Biochemist: Which surface of the putative NAD(P)H-dependent FMN-containing oxidoreductase YwqN, from Bacillaceae, does this 63-residue minibinder cover?

Target: MNVVVIHGSTRKNGNTEYLTYQAVPKNEGTHIYLRDYRITPIIDQRHEEGGFTPADDDMGKLAHIMLQHDILLFSTPIYWYSMSGPMKTFIDRWSQIMRDPKFPHFREELKKKTAYLIAVGGDHPAIKGLPLVQQFQYICQFFDMTFGGYVIGTANKPGQIIHDQTALHAASMLLKKPEN

Starting binder: DIIDYFVNNDEIVMFGKKYKLVKKKEKSKIYKGYLVQQFGDTLYIRVYNEKGEQTLLKTFEKE

Computed backbone of the complex, before any changes:
């Protein structure tokens, strides 16, 4: 099964990316770093005559890549107890993509996929990261996607994720079905 | 905490679904980290010590 990792991290090689690479190494799978693409924030036109105005940005390309994969691994730092701005901007645009004639099977294709979440925070994320997990559960529920699991890591300063050994190991096992 | 919830209950609610315990394998009672995984109607809760070694695996099935 093929994996796309959608990185909402705002800086290269931070704690969240390090933890995520335990699940899908940088040289394996497909890695999308949202910070490298222009995604225009949604303007909600779903009830306007004619629907959404076409955007001249990278969203269509990224949506196409995402739809070609069986497994979606969402990787985000926890910013203010939620997903990063880039991640939120990307997911908000799903309201437009699901209504876009260029993507007539968006919901149908997402339904077939399994999503995972890796998140890292510095403020007691074992508890305070759970609202973000719940947000992803509801996003998956809306599209009838399987939410396959999640890992929350603890780190504040650069490099601190290496001290969260349970999160590192959990990430390395996240996409692997348990043996008996 | 959430680890205690997983460890101490044979019926759990997760991802808006009810699950019942069907199998448990325990190597020790040290519970420091966890992983939740869902494959079809099966939910796996893996629990780890500080070194990342698995100390408990609970397998649940959807009601």
């Amino acid at each position: 099964m093929n994996v796309v990792v959608i990185h909402g991290s705002t800086r290269k090689n931070g704690n969240t990316e390090y933890l995520t690479y335990q699940a899908v190494p940088k040289n394996e799978g497909t890695h999308i770093y949202l910070r490298d693409y222009r995604i225009t924030p949604i303007i909600d036109q779903r009830h306007e005559e004619g629907g959404f105005t076409p955007a001249d940005d990278d969203m269509g390309k990224l949506a196409h890549i995402m739809l070609q994969h069986d497994i979606l691994l969402f990787s985000t730092p926890i910013y203010w107890y939620s997903m990063s701005g880039p991640m939120k901007t990307f997911i908000d645009r799903w309201s437009q993509i699901m209504r876009d004639p260029k993507f007539p099977h968006f919901r149908e294709e997402l339904k077939k996929k399994t999503a995972y979440l890796i998140a890292v925070g510095g403020d007691h994320p074992a508890i305070k990261g759970l609202p973000l997990v719940q947000q992803f559960q509801y996003i998956c529920q809306f599209f009838d996607m399987t939410f396959g699991g999640y890992v929350i890591g603890t780190a504040n300063k650069p490099g601190q994720i290496i001290h969260d050994q349970t999160a590192l190991h959990a990430a390395s096992m996240l996409l692997k079905k348990p043996e008996n | 905490d959430i680890i205690d919830y997983f460890v101490n209950n044979d019926e759990i609610v997760m991802f808006g679904k009810k699950y019942k315990l069907v199998k448990k394998k325990e190597k020790s009672k040290i519970y420091k980290g966890y992983l939740v995984q869902q494959f079809g109607d099966t939910l796996y809760i893996r629990v780890y010590n500080e070194k990342g070694e698995q100390t408990l695996l609970k397998t649940f099935e959807k009601e």

Structural biologist: It covers the target's strand at Y150, the helices carrying Q137 and M173, and the tail around P178. Residues numbered above 100 are the target's, and the rest are the binder's. All structures and binding effects here are model predictions, not experimental findings.

Biochemist: Each mutant is compared with the parent, the best design so far. What about M14Y, K25F, Q37D and R46Q?

Structural biologist: M14 rests on Y150, K25 grazes N180, and Q37 and R46 hydrogen-bond to backbone around K176. Predicted binding is sharply reduced, with no reliable pose. Shorter side chains at 37 and 46 may fall short of that backbone.

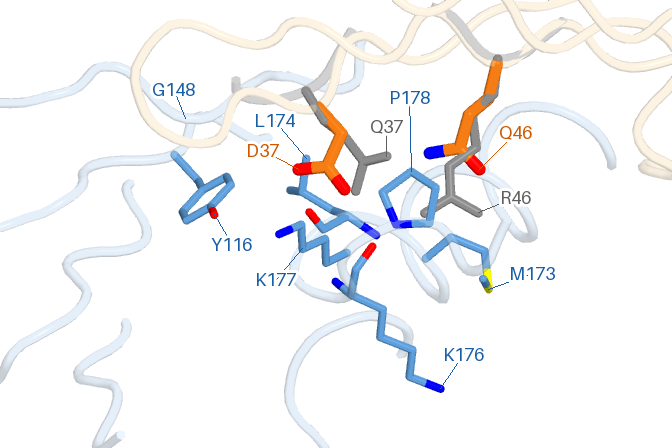
Q37D and R46Q on the parent's pose near M173, K176 and P178, with old side chains gray, new ones orange and target residues blue. These views use one predicted model apiece and draw its polar contacts as dashes; the text goes by what most predictions agree on, which may be fewer bonds.

Biochemist: And M14F, V36T, Q38L and F39Q?

Structural biologist: M14 and V36 contact Y150, V36 and Q38 pair with the target's backbone, and F39 lies against K177 and P178. The modelled interface deteriorates badly, leaving the placement uncertain. Leucine cannot make Q38's side-chain bond to F147, but no change is isolated.

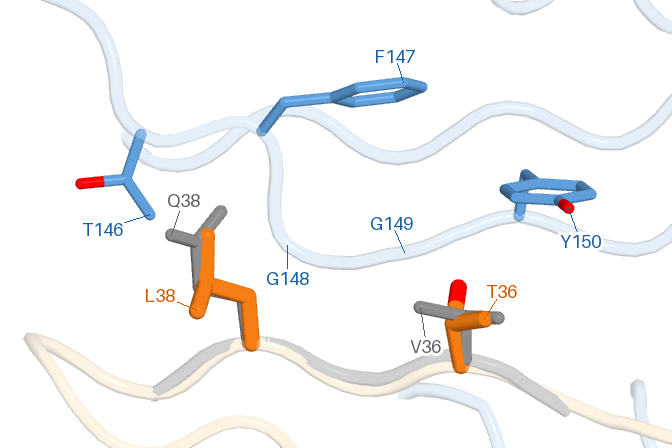
V36T and Q38L on the parent's pose, beside F147, G148 and Y150.

Biochemist: What does Y48F do?

Structural biologist: Y48 sits against T166, H169 and A170. Predicted binding is improved, making this the parent. F48 keeps those contacts and adds M173, so this largely nonpolar patch probably suits a ring without the hydroxyl.

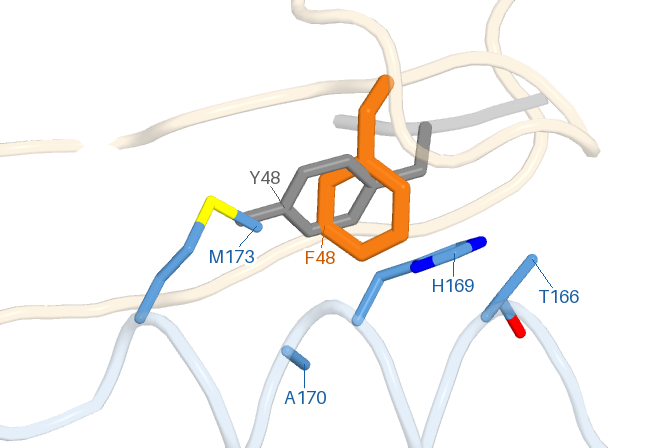
Y48F with T166, H169, A170 and M173.

Biochemist: How about G16N?

Structural biologist: G16, in a loop, has no consistent target contact. The change is predicted to weaken binding greatly in this parent. No dependable pose emerges, and the contacts don't explain why.

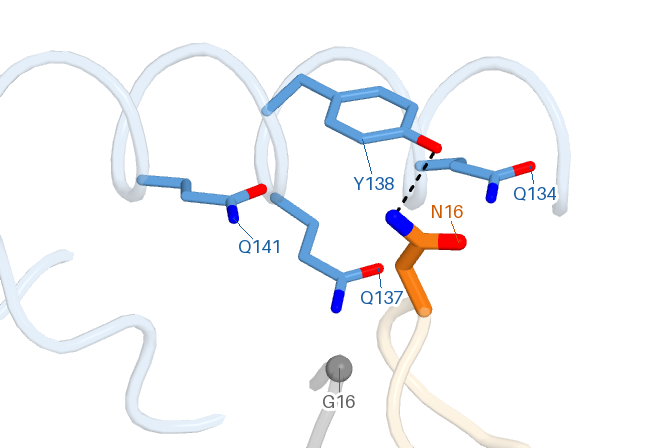
G16N near Q134, Q137 and Y138.

Biochemist: K17I with F39K?

Structural biologist: K17 makes no lasting contact, while F39 leans on K177. The modelled interface improves greatly, and both changes carry forward. K39 forms a salt bridge with E179, I17 brushes Q137, and Q38 gains a bond to Q137. Charge pairing plausibly helps, though I17 may contribute.

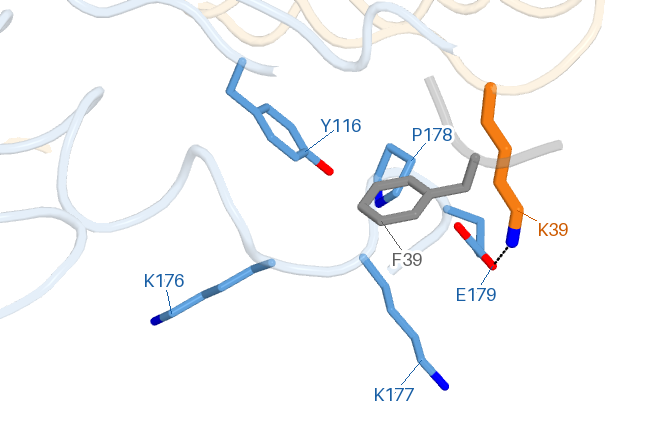
F39K beside K177, P178 and E179.

Biochemist: What happens with F15M?

Structural biologist: F15 nestles among V133, Q137, F147 and Y150. Predicted binding is greatly reduced. M15 shifts toward Y138 and Q141, retaining only Q137, while M14 and Q38 also lose contacts. A flexible chain apparently fills this hollow less well than a ring.

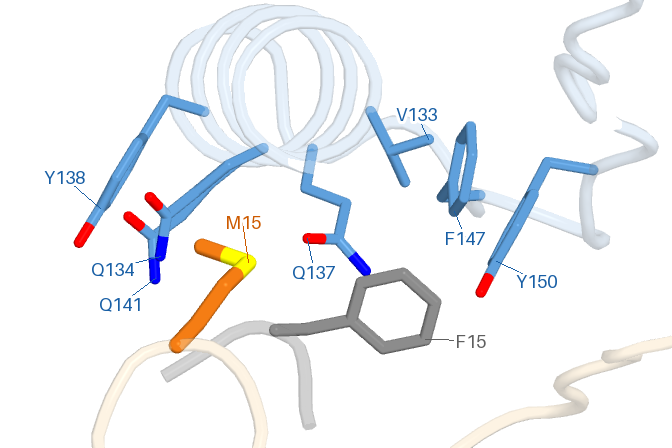
F15M among V133, Q137, Y138, Q141, F147 and Y150.

Biochemist: And I17K with Q38N?

Structural biologist: I17 skims Q137, and Q38 bonds to Q137, F147 and G148. This pair is predicted to weaken binding substantially. N38 keeps the bonds to the target's backbone but misses Q137, and V36 loses its pairing with Y150. The shorter amide may lack reach, although restoring K17 could also matter.

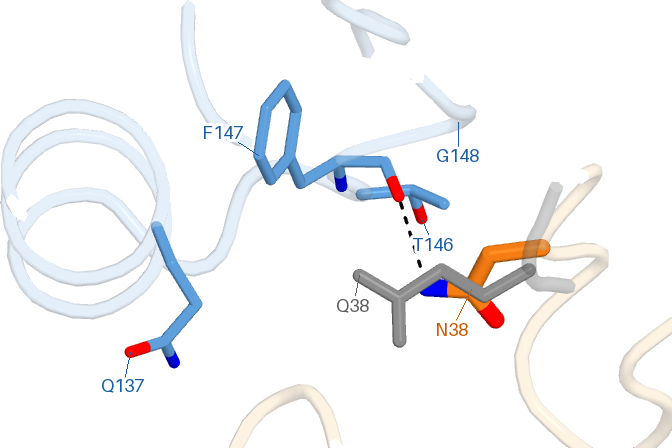
Q38N with Q137, F147 and G148.

Biochemist: Take G16L, G33I, L35H and R46Y.

Structural biologist: G16 and G33 lightly touch Q134 and T166, respectively. L35 lies on A170, M173 and L174, and R46 bonds to P178's backbone. The modelled interface deteriorates severely, with no trustworthy pose. Polar histidine may suit that greasy patch poorly, or the glycine replacements may crowd their surroundings.

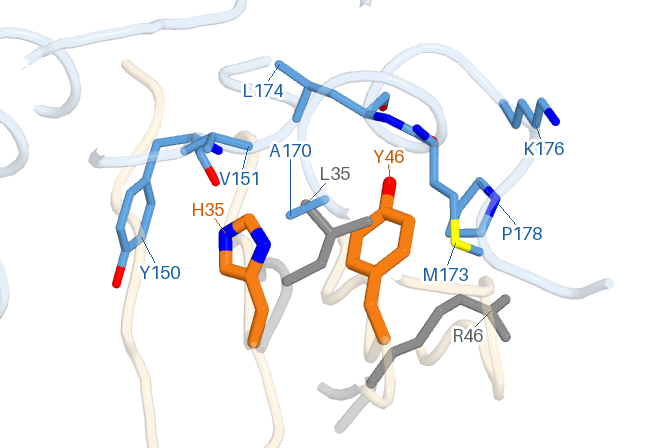
L35H and R46Y on the parent's pose, near A170, M173, L174 and P178.

Biochemist: What about V36F?

Structural biologist: V36 packs against Y150 and pairs with its backbone. Predicted binding is heavily reduced, and the binder has no settled position. A bulky ring probably stops the strands from approaching closely.

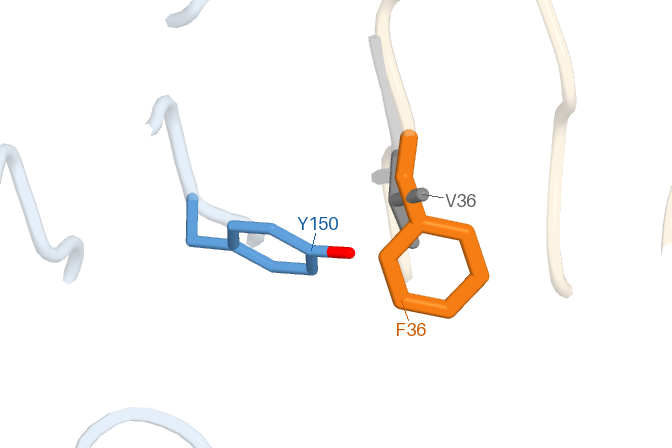
V36F on the parent's pose, beside Y150.

Biochemist: E50Q and G52A?

Structural biologist: Both loop residues graze H169, and E50 also brushes Q165 and T166. Together the changes are predicted to weaken binding markedly, leaving no credible pose. Such light contacts don't explain it.

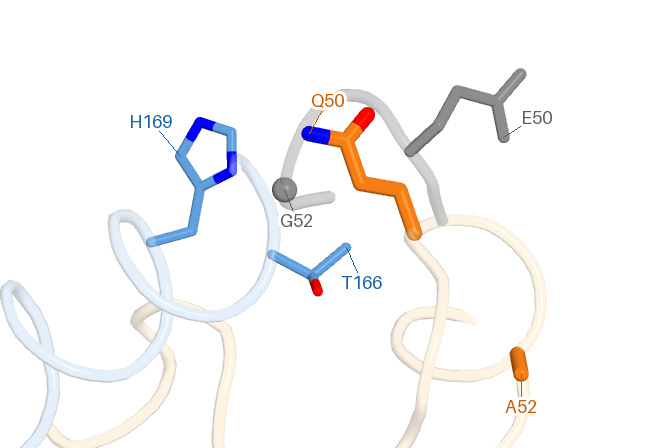
E50Q and G52A on the parent's pose, near T166 and H169.

Biochemist: And N49D?

Structural biologist: N49 just reaches T166. Predicted binding is essentially unchanged, so the parent stays. D49 makes the same glancing contact, suggesting the added charge matters little here.

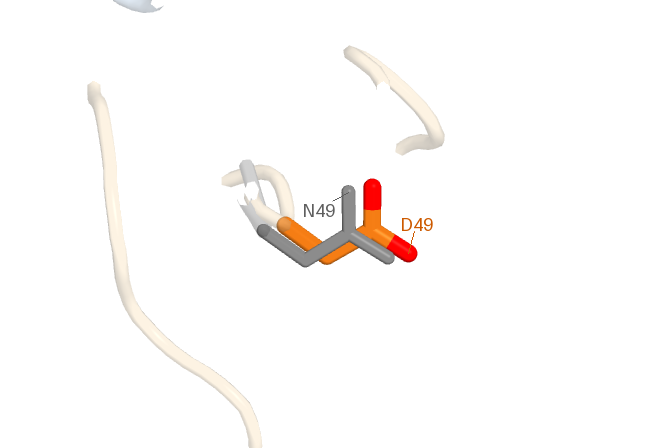
Close-up of N49D.

Biochemist: How do M14L, E26I, L35A and Q38N fare?

Structural biologist: M14 contacts Y150, L35 covers the M173 patch, Q38 bonds to Q137, F147 and G148, and E26 has no steady partner. The modelled interface deteriorates drastically, without a convincing pose. Lost bulk at 35 and reach at 38 are plausible causes.

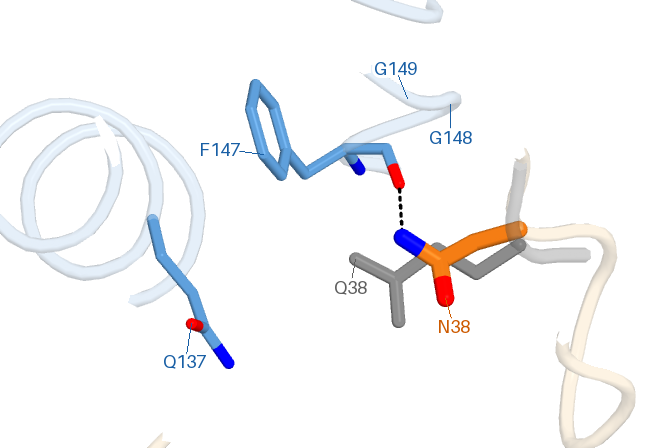
Q38N near Q137, F147, G148 and G149.

Biochemist: What of M14L, K20R, Q38L and R46Y?

Structural biologist: M14 and Q38 hold those same contacts, R46 bonds to P178, and K20 has no regular partner. Predicted binding is again much reduced, and the pose is unresolved. Losing Q38's amide may hurt, but the companion changes confound that reading.

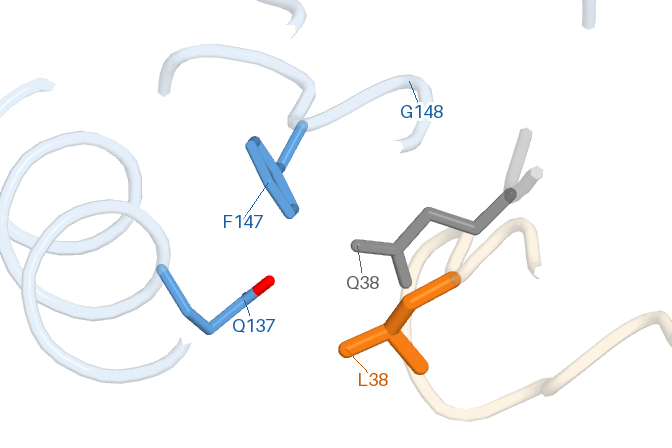
Q38L near Q137, F147 and G148.

Biochemist: And D10E, G16N, G52N and L57K?

Structural biologist: D10 and L57 lack steady contacts, while G16 grazes Q134 and G52 grazes H169. The modelled interface improves, and all four enter the parent. N16 hydrogen-bonds to Q134 and Y138, N52 packs against H169 and bonds to it through backbone, and K57 bonds to the backbone of P178 and E179. E10 finds no partner. The added bonds probably help, but since G16N alone fared badly in an earlier parent, its effect seems to depend on context.

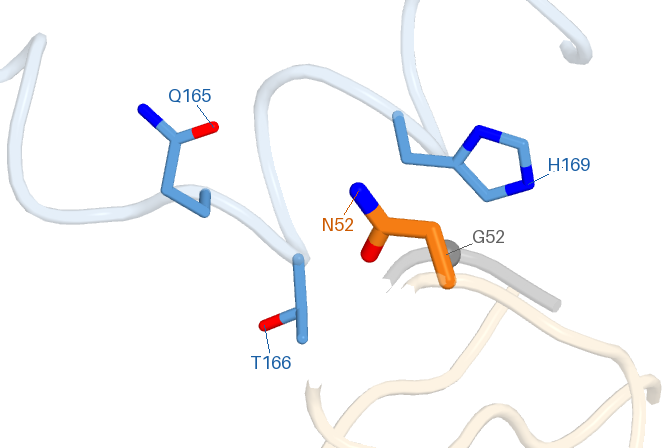
G52N beside Q165, T166 and H169.

Biochemist: What about N16G, K39Y, N52G and K57L?

Structural biologist: N16, N52 and K57 make the bonds just described, and K39 pairs with E179. Predicted binding is reduced, so the parent stands. The reverted positions make only faint contact, while Y39 trades the salt bridge for a bond to Y116 and packing on K177. These apparently fail to compensate.

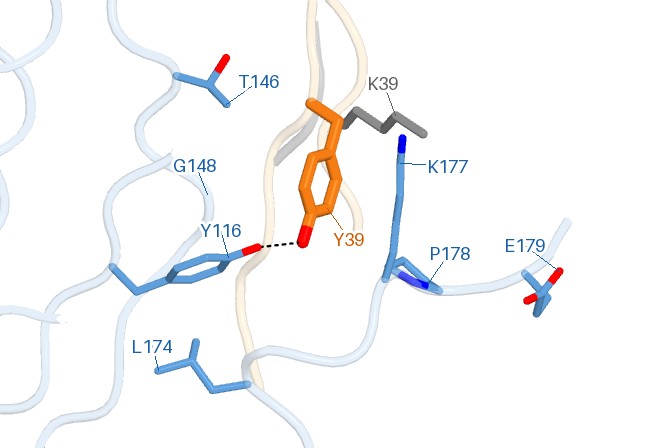
K39Y with Y116, K177, P178 and E179.

Biochemist: Which design is best overall?

Structural biologist: The one carrying D10E, G16N, K17I, F39K, Y48F, G52N and L57K. Its predicted binding is greatly improved over the start, with a confidently modelled interface.

Final binder: DIIDYFVNNEEIVMFNIKYKLVKKKEKSKIYKGYLVQQKGDTLYIRVFNEKNEQTLKKTFEKE

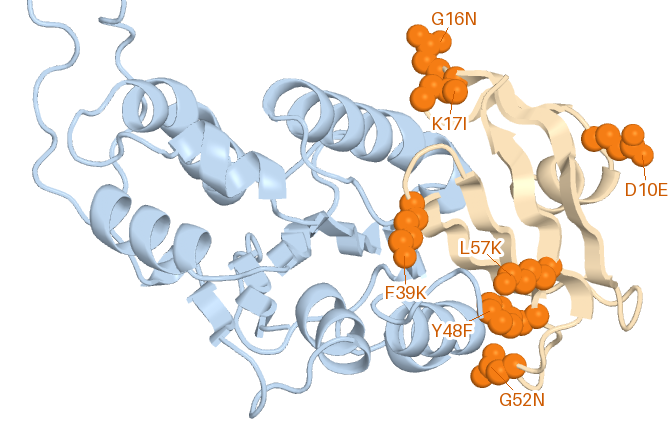
The final complex, with the target pale blue, the binder pale orange and side chains differing from the start as orange spheres.

Biochemist: So what does this target want?

Structural biologist: The predictions favor a binder strand paired along G148 to Y150, with compact V36 and long amides at Q37 and Q38. M14 and Y34 flank Y150, aromatic F15 fills the neighboring hollow, and nonpolar L35 and F48 cover the helix around M173. At the edges, they favor K39, R46 and K57 toward the tail at P178 and E179, and, in this combination, asparagines at 16 and 52.

The clearest things to avoid are bulk at 36 and losing the ring at 15. Replacing L35, Q37, Q38 or R46 also looks risky, though that evidence comes only from combined changes.